The target is thioredoxin from Eubacterium.

Target sequence: MVKKIKNNDFSEVEASKIAIVNFSVTGNESCQIMEQIINETADEYAGKVDFYRANIAINQESPKKYDVENIPAVTMFINGEKIATRTGFQPKEIIEAWIESKL

Starting nanobody, numbered sequentially along the chain, as is the target: QVQLVESGGGLVQAGGSLRLSCAASGRTINIVAMGWFRQAPGKEREFVAVVFWSDGSTDYAHSVKGRFTISRDNAKNTVYLQMNSLKPEDTAVYYCAVFDRTSSGKVKSYWGQGTQVTVSS

A model of the two together, with the target as the first chain:
């Protein structure tokens, strides 16, 4: 289950042991495909990793706060702290390997 | 099953150029995108460039934007990466990938074996 972030509200992300946030924009093909990949990955990691999506049009402050310069971007948080961001197209196998390296 | 064949890697001096190619073959597939990824020793595999099949649009990693150009030949299911102004930090194994949409609508990836690019200073 991928939860929607609104109004830059990262309180659930900050409370999560391991969270992944997909920063995206509506109407961008790369972002659309990334959302599909994130949805599939979230199903596989239910109960282990919390997944969120943040449309930057309605979350305009958080890209600046977390240094997200390019969209799409996938940011990992551990115990509420940003670990790293991966920008551009990130296929499922790469996201899975990244998650597994932190479990 | 889909088979990917990369070529064009090698040793080049900094500032030089290389052109990588990758041909996808095998069963008929519904290609969504093809792209290039790279992995340097001790690093995780990272995105380099992608071209989308629907409209030919492209996307690039920030570190290669303006230096690398991805292109495609739809008739041959082939993608190319023109790499200009190469830097030592571009040294990596470069992997081609094809992203196929299954009948269920999911995106499945297939990967090549990789081709080594080494940029000497």
């Amino acid at each position: 289950m991928v939860k929607k972030i609104k109004n830059n509200d990262f309180s659930e992300v900050e409370a999560s042991k391991i969270a992944i946030v997909n920063f995206s924009v509506t109407g961008n093909e790369s972002c659309q495909i990334m959302e599909q990949i994130i949805n599939e990955t979230a199903d596989e990691y239910a109960g282990k990793v919390d997944f969120y999506r943040a449309n930057i049009a309605i979350n305009q402050e958080s890209p600046k706060k977390y240094d997200v310069e390019n969209i799409p971007a996938v940011t990992m948080f551990i115990n509420g702290e940003k670990i790293a961001t991966r920008t551009g197209f990130q296929p499922k196998e790469i996201i899975e390997a990244w998650i597994e390296s932190k479990l | 099953q889909v088979q990917l064949v990369e070529s064009g890697g090698g040793l080049v001096q900094a500032g030089g150029s290389l052109r990588l190619s990758c041909a996808a073959s095998g069963r008929t597939i519904n290609i969504v995108a093809m792209g290039w990824f790279r992995q340097a020793p001790g690093k995780e595999r990272e995105f380099v460039a992608v071209v989308f099949w629907s409209d030919g649009s492209t996307d690039y990693a920030h570190s290669v934007k303006g230096r690398f150009t991805i292109s495609r030949d739809n008739a041959k299911n082939t993608v190319y990466l023109q790499m200009n102004s190469l830097k030592p930090e571009d040294t990596a194994v470069y992997y081609c990938a094809v992203f196929d949409r299954t009948s269920s609508g999911k995106v499945k990836s297939y990967w090549g074996q990789g081709t080594q690019v080494t940029v000497s200073s």

All structures and changes in binding described here are computed predictions, and none has been confirmed by measurement.

## Trial 1: position 99

The first substitution puts tyrosine in place of the binder's Phe99, a CDR3 residue that rests against the target's Phe89 and Pro91. The variant is predicted to engage the target less strongly than the incumbent, the best design so far, which here is the starting nanobody.

No reliable binding geometry emerges. Tyrosine adds only a hydroxyl, so the site may lack room for a longer side chain or a partner for its polar tip.

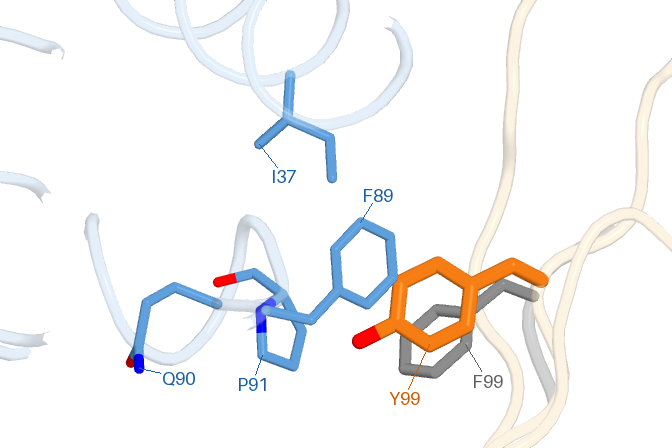
Tyrosine in place of Phe99 near target Ile37, Phe89, Gln90 and Pro91, with the old side chain gray, the new one orange and target residues blue. Only one of the repeated predictions is pictured each time, with dashes for its possible hydrogen bonds; the text counts only contacts that most of the models share.

## Trial 2: position 109

Arginine goes in place of Ser109, which hydrogen-bonds from CDR3 to the target's Glu93. Set against the incumbent, the predicted result is worse.

The variant cannot be placed on the target with confidence. Although arginine complements glutamate in charge, it may be too long for a spot where serine already reaches its partner.

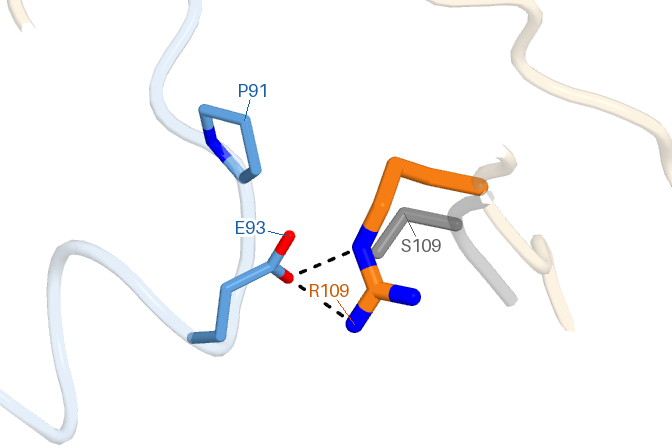
Arginine in place of Ser109, with target Pro91 and Glu93.

## Trial 3: position 99

Histidine goes in place of Phe99, the ring lying against target Phe89 and Pro91. Once histidine is in the sequence, affinity is expected to be about unchanged.

His99 touches the same residues. Its flat, somewhat smaller ring probably covers enough of this surface to offset its greater polarity.

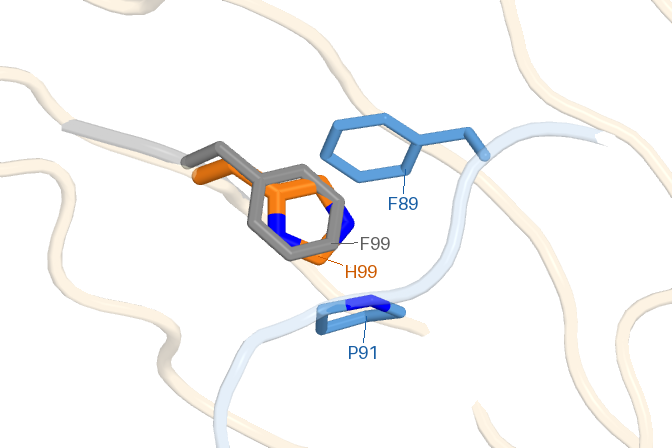
Histidine in place of Phe99, with target Phe89 and Pro91.

## Trial 4: positions 52 and 107

This trial puts tyrosine in place of Phe52 and histidine in place of Val107. In CDR2, Phe52 lies against target Glu29, Ser30 and Ile33; in CDR3, the backbone of Val107 hydrogen-bonds to target Glu40. The binder bearing both is predicted to hold the target less well than the incumbent.

The modelled complex is too uncertain to supply contacts. Both substitutions add bulk and polarity, and either could be responsible.

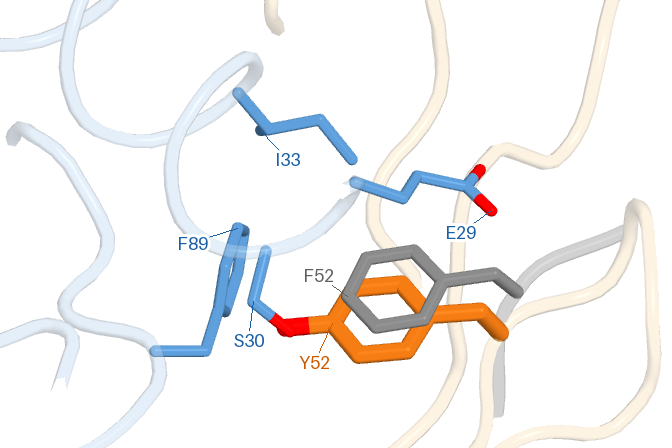
Tyrosine in place of Phe52, with target Glu29, Ser30, Ile33 and Phe89.

## Trial 5: position 99

Glycine goes in place of Phe99, removing the side chain that meets target Phe89 and Pro91. The computed effect on binding is unfavorable.

No dependable arrangement is found. Glycine probably leaves a gap against the nonpolar patch and may also loosen the base of CDR3.

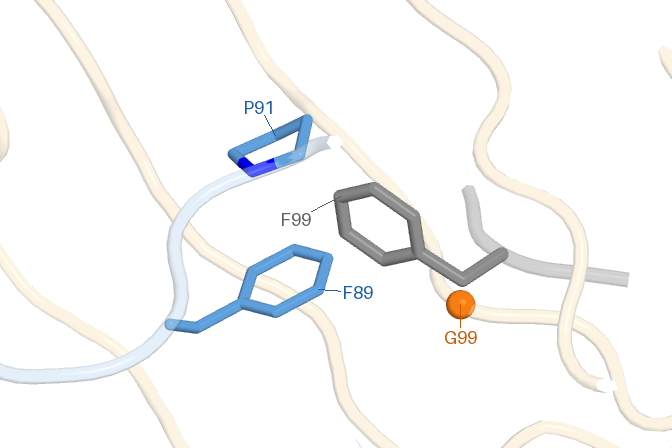
Glycine in place of Phe99, with target Phe89 and Pro91.

## Trial 6: position 106

Arginine goes in place of Lys106, a CDR3 residue lying against target Glu40. In predicted binding, the variant outperforms the incumbent and so replaces it.

Arg106 keeps that contact and adds a salt bridge to Glu40, perhaps because its broad guanidinium group reaches the carboxylate more easily. The gain comes despite a nearby like charge, target Lys92, and the loss of a hydrogen bond from binder Arg101 to target Gln36.

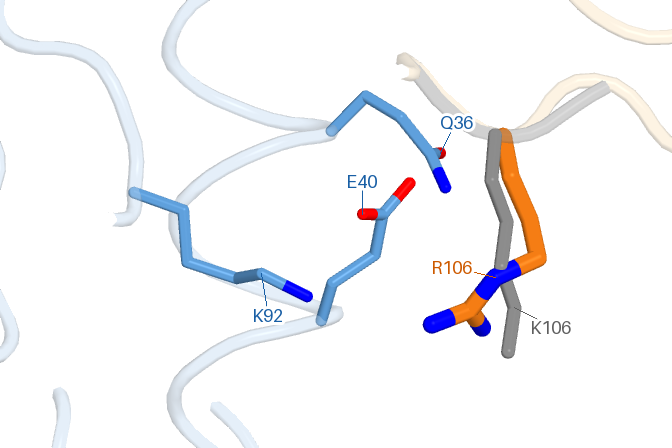
Arginine in place of Lys106, with target Gln36, Glu40 and Lys92.

## Trial 7: position 99

Aspartate goes in place of Phe99, beside target Phe89 and Pro91. This variant is predicted to engage the target far less strongly than the incumbent.

It has no trustworthy binding geometry. A carboxylate pressed against these nonpolar residues would give up its water without gaining a partner, a likely reason for so large a loss.

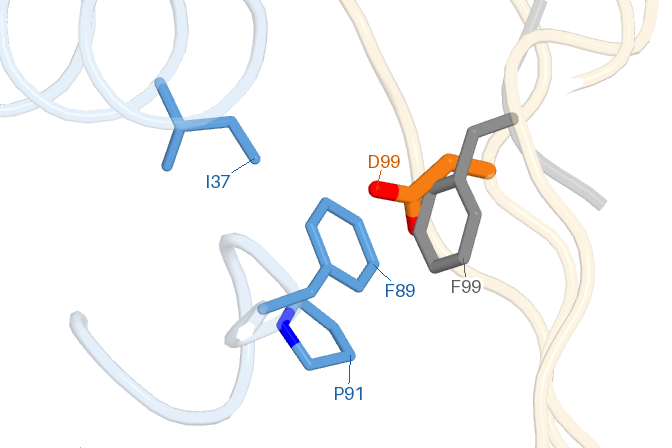
Aspartate in place of Phe99, with target Ile37, Phe89 and Pro91.

## Trial 8: positions 32 and 59

Methionine goes in place of Val32, and proline in place of Asp59. Val32, in CDR1, contacts target Ile33, while Asp59, in CDR2, only grazes target Gly88. Compared with the incumbent, the pair is computed to be much worse.

The position of the binder becomes uncertain. Methionine might crowd Ile33, or proline might distort the strand leaving CDR2, but the trial cannot separate these possibilities.

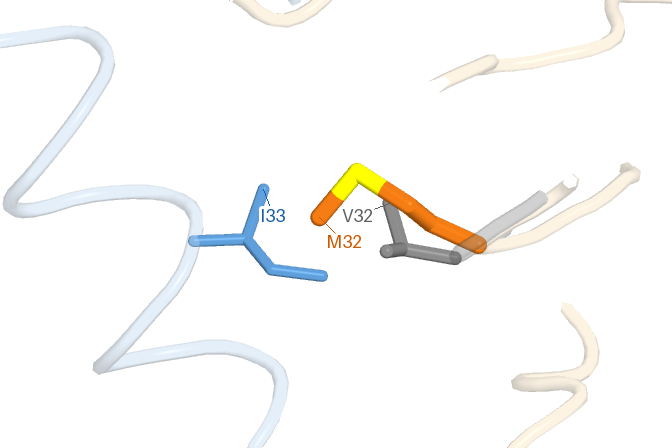
Methionine in place of Val32, with target Ile33.

## Trial 9: positions 55 and 107

Serine goes in place of Asp55, and leucine in place of Val107. Asp55, in CDR2, holds its negative charge close to target Glu29. In the incumbent, Val107 touches target Gln36 and Ile37 and bonds through its backbone to Glu40. With both substitutions in the sequence, affinity is expected to be higher, and this design becomes the incumbent.

Ser55 hydrogen-bonds to Glu29, and Leu107 retains the contacts of valine. Binder Ser57 also bonds to Glu29, while binder Ser54 lets go of it. Binder Asp59 gains a hydrogen bond to target Ser30, and Arg101 recovers its bond to target Gln36. Relief of charge repulsion and fuller packing by leucine are both plausible, though neither is tested alone.

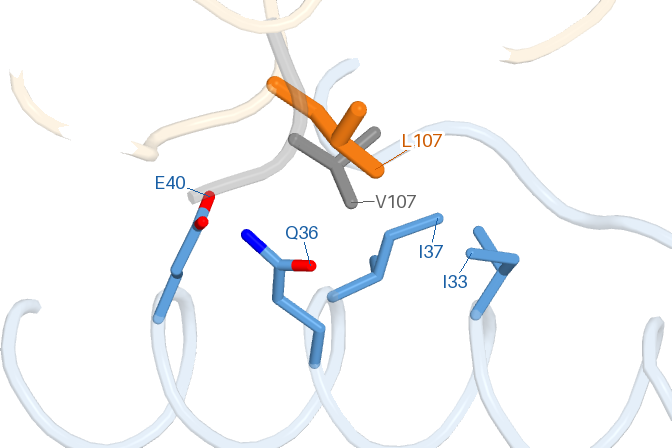
Leucine in place of Val107, with target Ile33, Gln36, Ile37 and Glu40.

## Trial 10: position 106

Lysine goes back in place of Arg106, which now lies against target Glu40, forms a salt bridge with target Glu44 and sits near target Lys92. The binder bearing lysine is predicted to hold the target about as well as the incumbent, which keeps its place.

Lys106 still touches Glu40 but has neither the salt bridge nor the close approach to Lys92. The lost attraction and lost repulsion may cancel. Arginine's earlier advantage thus seems to depend on the surrounding sequence.

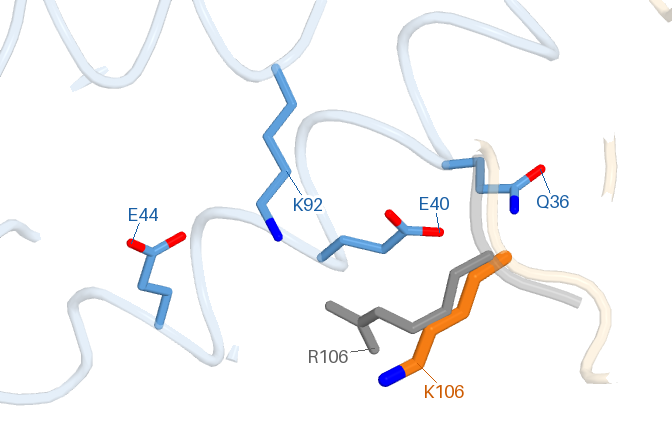
Lysine in place of Arg106, with target Gln36, Glu40, Glu44 and Lys92.

## Trial 11: position 52

Proline goes in place of Phe52, whose ring spans target Glu29, Ser30 and Ile33. The predicted effect on binding is unfavorable.

Pro52 reaches only Glu29. The backbone of binder Ser55 gains a hydrogen bond to that glutamate, while Ser57 loses its own. The likely cost is the missing cover over Ser30 and Ile33.

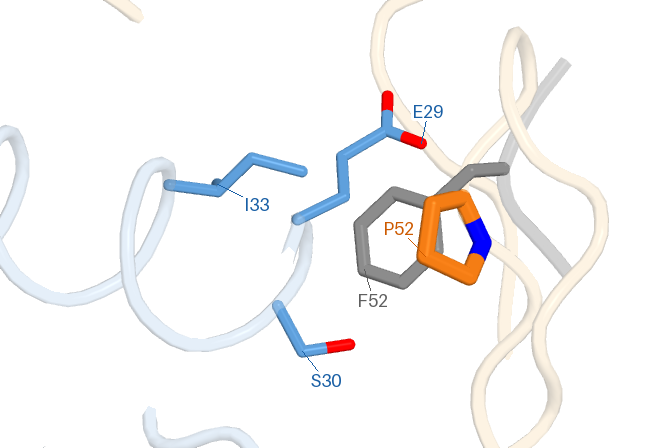
Proline in place of Phe52, with target Glu29, Ser30 and Ile33.

## Trial 12: position 107

Proline goes in place of Leu107, which lies against target Gln36 and Ile37 and makes a backbone hydrogen bond to Glu40. The variant's computed binding falls far short of the incumbent's.

Pro107 touches Glu40 but loses all of leucine's interactions, and the backbone of binder Gly105 no longer bonds to target Gln36. Proline has no amide hydrogen to donate and constrains the chain, so it probably disrupts how this stretch of CDR3 fits the target helix.

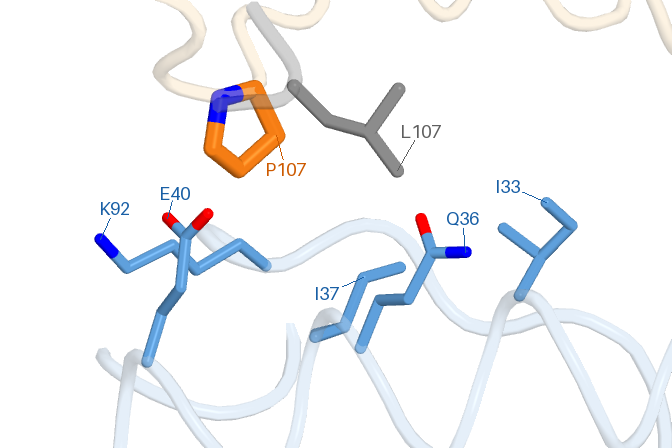
Proline in place of Leu107, with target Ile33, Gln36, Ile37, Glu40 and Lys92.

## Trial 13: positions 50 and 57

Two CDR2 substitutions put leucine in place of Val50, which contacts target Phe89, and methionine in place of Ser57, which hydrogen-bonds to target Glu29. The variant is predicted to engage the target less strongly than the incumbent.

Leu50 still meets Phe89, while Met57 rests against Glu29 without bonding to it. The lost hydrogen bond could explain the decline, but so could crowding by leucine.

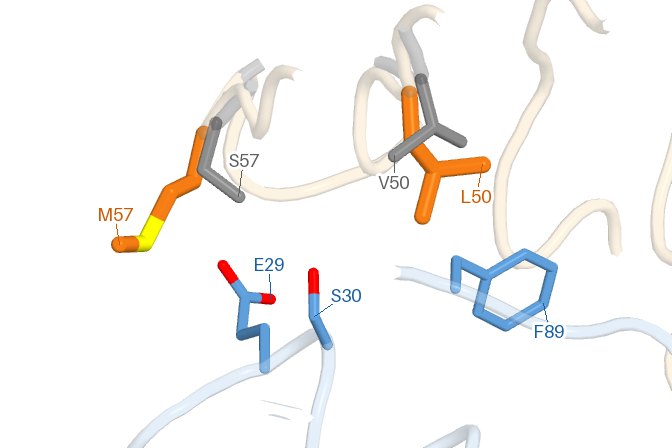
Leucine in place of Val50 and methionine in place of Ser57, with target Glu29, Ser30 and Phe89.

## Trial 14: positions 55 and 57

Asparagine goes in place of Ser55, and arginine in place of Ser57. Both serines hydrogen-bond to target Glu29. Relative to the incumbent, the prediction is worse.

Asn55 keeps a hydrogen bond and Arg57 forms a salt bridge with Glu29, so the contacts do not explain the loss. Larger, more flexible side chains may simply cost more to hold in position.

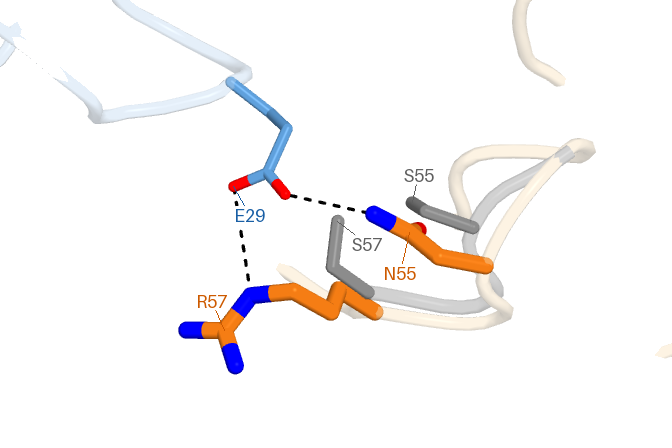
Asparagine in place of Ser55 and arginine in place of Ser57, with target Glu29.

## Trial 15: positions 52 and 109

Glutamine goes in place of Phe52, which covers target Glu29, Ser30 and Ile33, and glycine in place of Ser109, the partner of target Glu93. Once both are in the sequence, affinity is expected to be much lower.

Gln52 touches Glu29 and hydrogen-bonds to Ser30 but leaves Ile33, while Gly109 hardly reaches Glu93. Nonpolar packing and a hydrogen bond are lost at separate sites, and both losses may contribute.

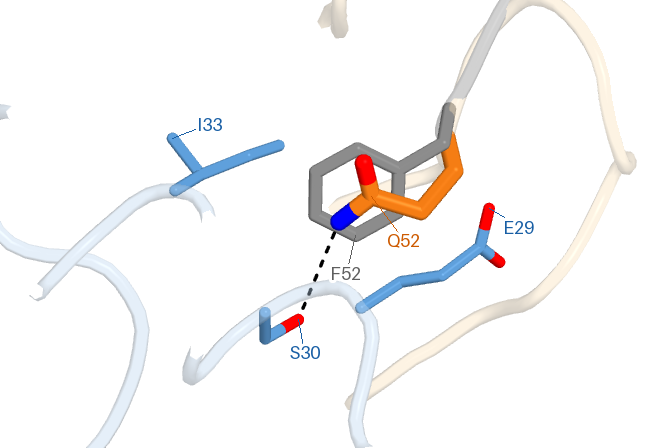
Glutamine in place of Phe52, with target Glu29, Ser30 and Ile33.

## Trial 16: position 99

Valine goes in place of Phe99, the neighbor of target Phe89 and Pro91. The binder bearing valine is predicted to hold the target better than the incumbent, and takes its place.

Val99 touches only Phe89, but contacts grow elsewhere. Binder Phe52 now reaches Phe89 too, and the backbones of Leu107 and Ser109 gain hydrogen bonds to target Lys92 and Glu93, respectively. A compact nonpolar side chain may let the surfaces settle closer, without the gap left by glycine or the charge of aspartate.

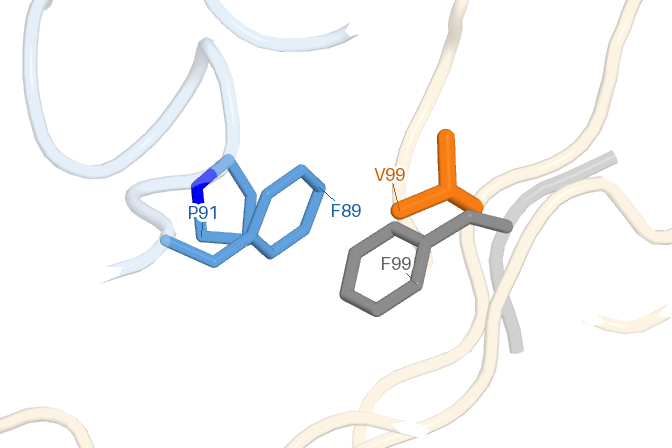
Valine in place of Phe99, with target Phe89 and Pro91.

## Trial 17: positions 52 and 107

Glutamine goes in place of Phe52, and threonine in place of Leu107. Phe52 contacts target Glu29, Ser30, Ile33 and Phe89. Leu107 lies against target Gln36 and Ile37, with backbone bonds to Glu40 and Lys92. The computed effect of the pair on binding is unfavorable.

Gln52 touches Glu29 and bonds to Ser30 but abandons Ile33 and Phe89, and binder Ser57 loses its bond to Glu29. Thr107 keeps the backbone bonds and both touches and hydrogen-bonds to Glu40 with its side chain, yet leaves Gln36 and Ile37. The new polar contacts apparently do not repay the lost packing, though each substitution's share is unknown.

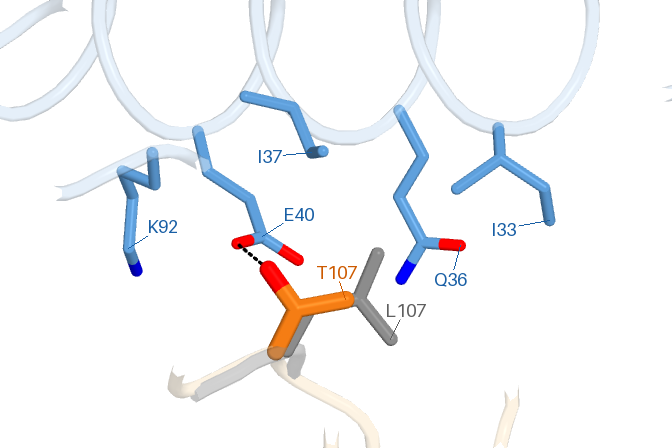
Threonine in place of Leu107, with target Ile33, Gln36, Ile37, Glu40 and Lys92.

## What the target wants

The best design is that of trial 16, carrying Ser55, Val99, Arg106 and Leu107. It is predicted to bind far better than the starting nanobody, and its interface is modelled with confidence.

Final sequence: QVQLVESGGGLVQAGGSLRLSCAASGRTINIVAMGWFRQAPGKEREFVAVVFWSSGSTDYAHSVKGRFTISRDNAKNTVYLQMNSLKPEDTAVYYCAVVDRTSSGRLKSYWGQGTQVTVSS

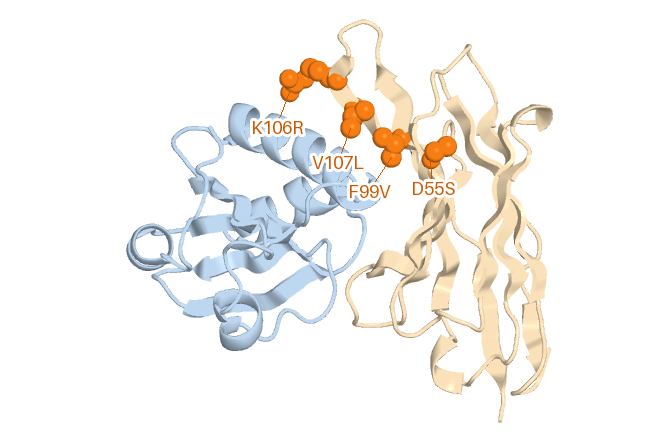
The final complex, with the target pale blue, the binder pale orange and side chains that differ from the start shown as orange spheres.

The predictions favor nonpolar cover over the target's Ile33, Ile37, Phe89, Pro91 and Ile94. In the binder, this comes from Val32, Val50, Phe52, Val99 and Leu107, together with the untested framework residues Phe37, Phe47 and Trp111. Position 99 does best with compact valine and tolerates histidine, but not tyrosine, glycine or aspartate. Position 52 does best with phenylalanine among the designs tried. Position 107 suits an aliphatic residue whose backbone can bond to the target.

Around this core, the predictions favor small hydrogen-bonding side chains: serines at binder positions 55 and 57 for target Glu29, and at 109 for target Glu93. Arginine at 106 suits the target's Glu40 and Glu44, although lysine does about as well once Ser55 and Leu107 are present.

They argue against proline at 52 or 107, negative charge at 99 and probably at 55, and trading nonpolar packing for extra hydrogen bonds. Nor is an acidic target residue reason enough to install arginine, since the designs with it in place of Ser57 or Ser109 are both predicted to bind less well.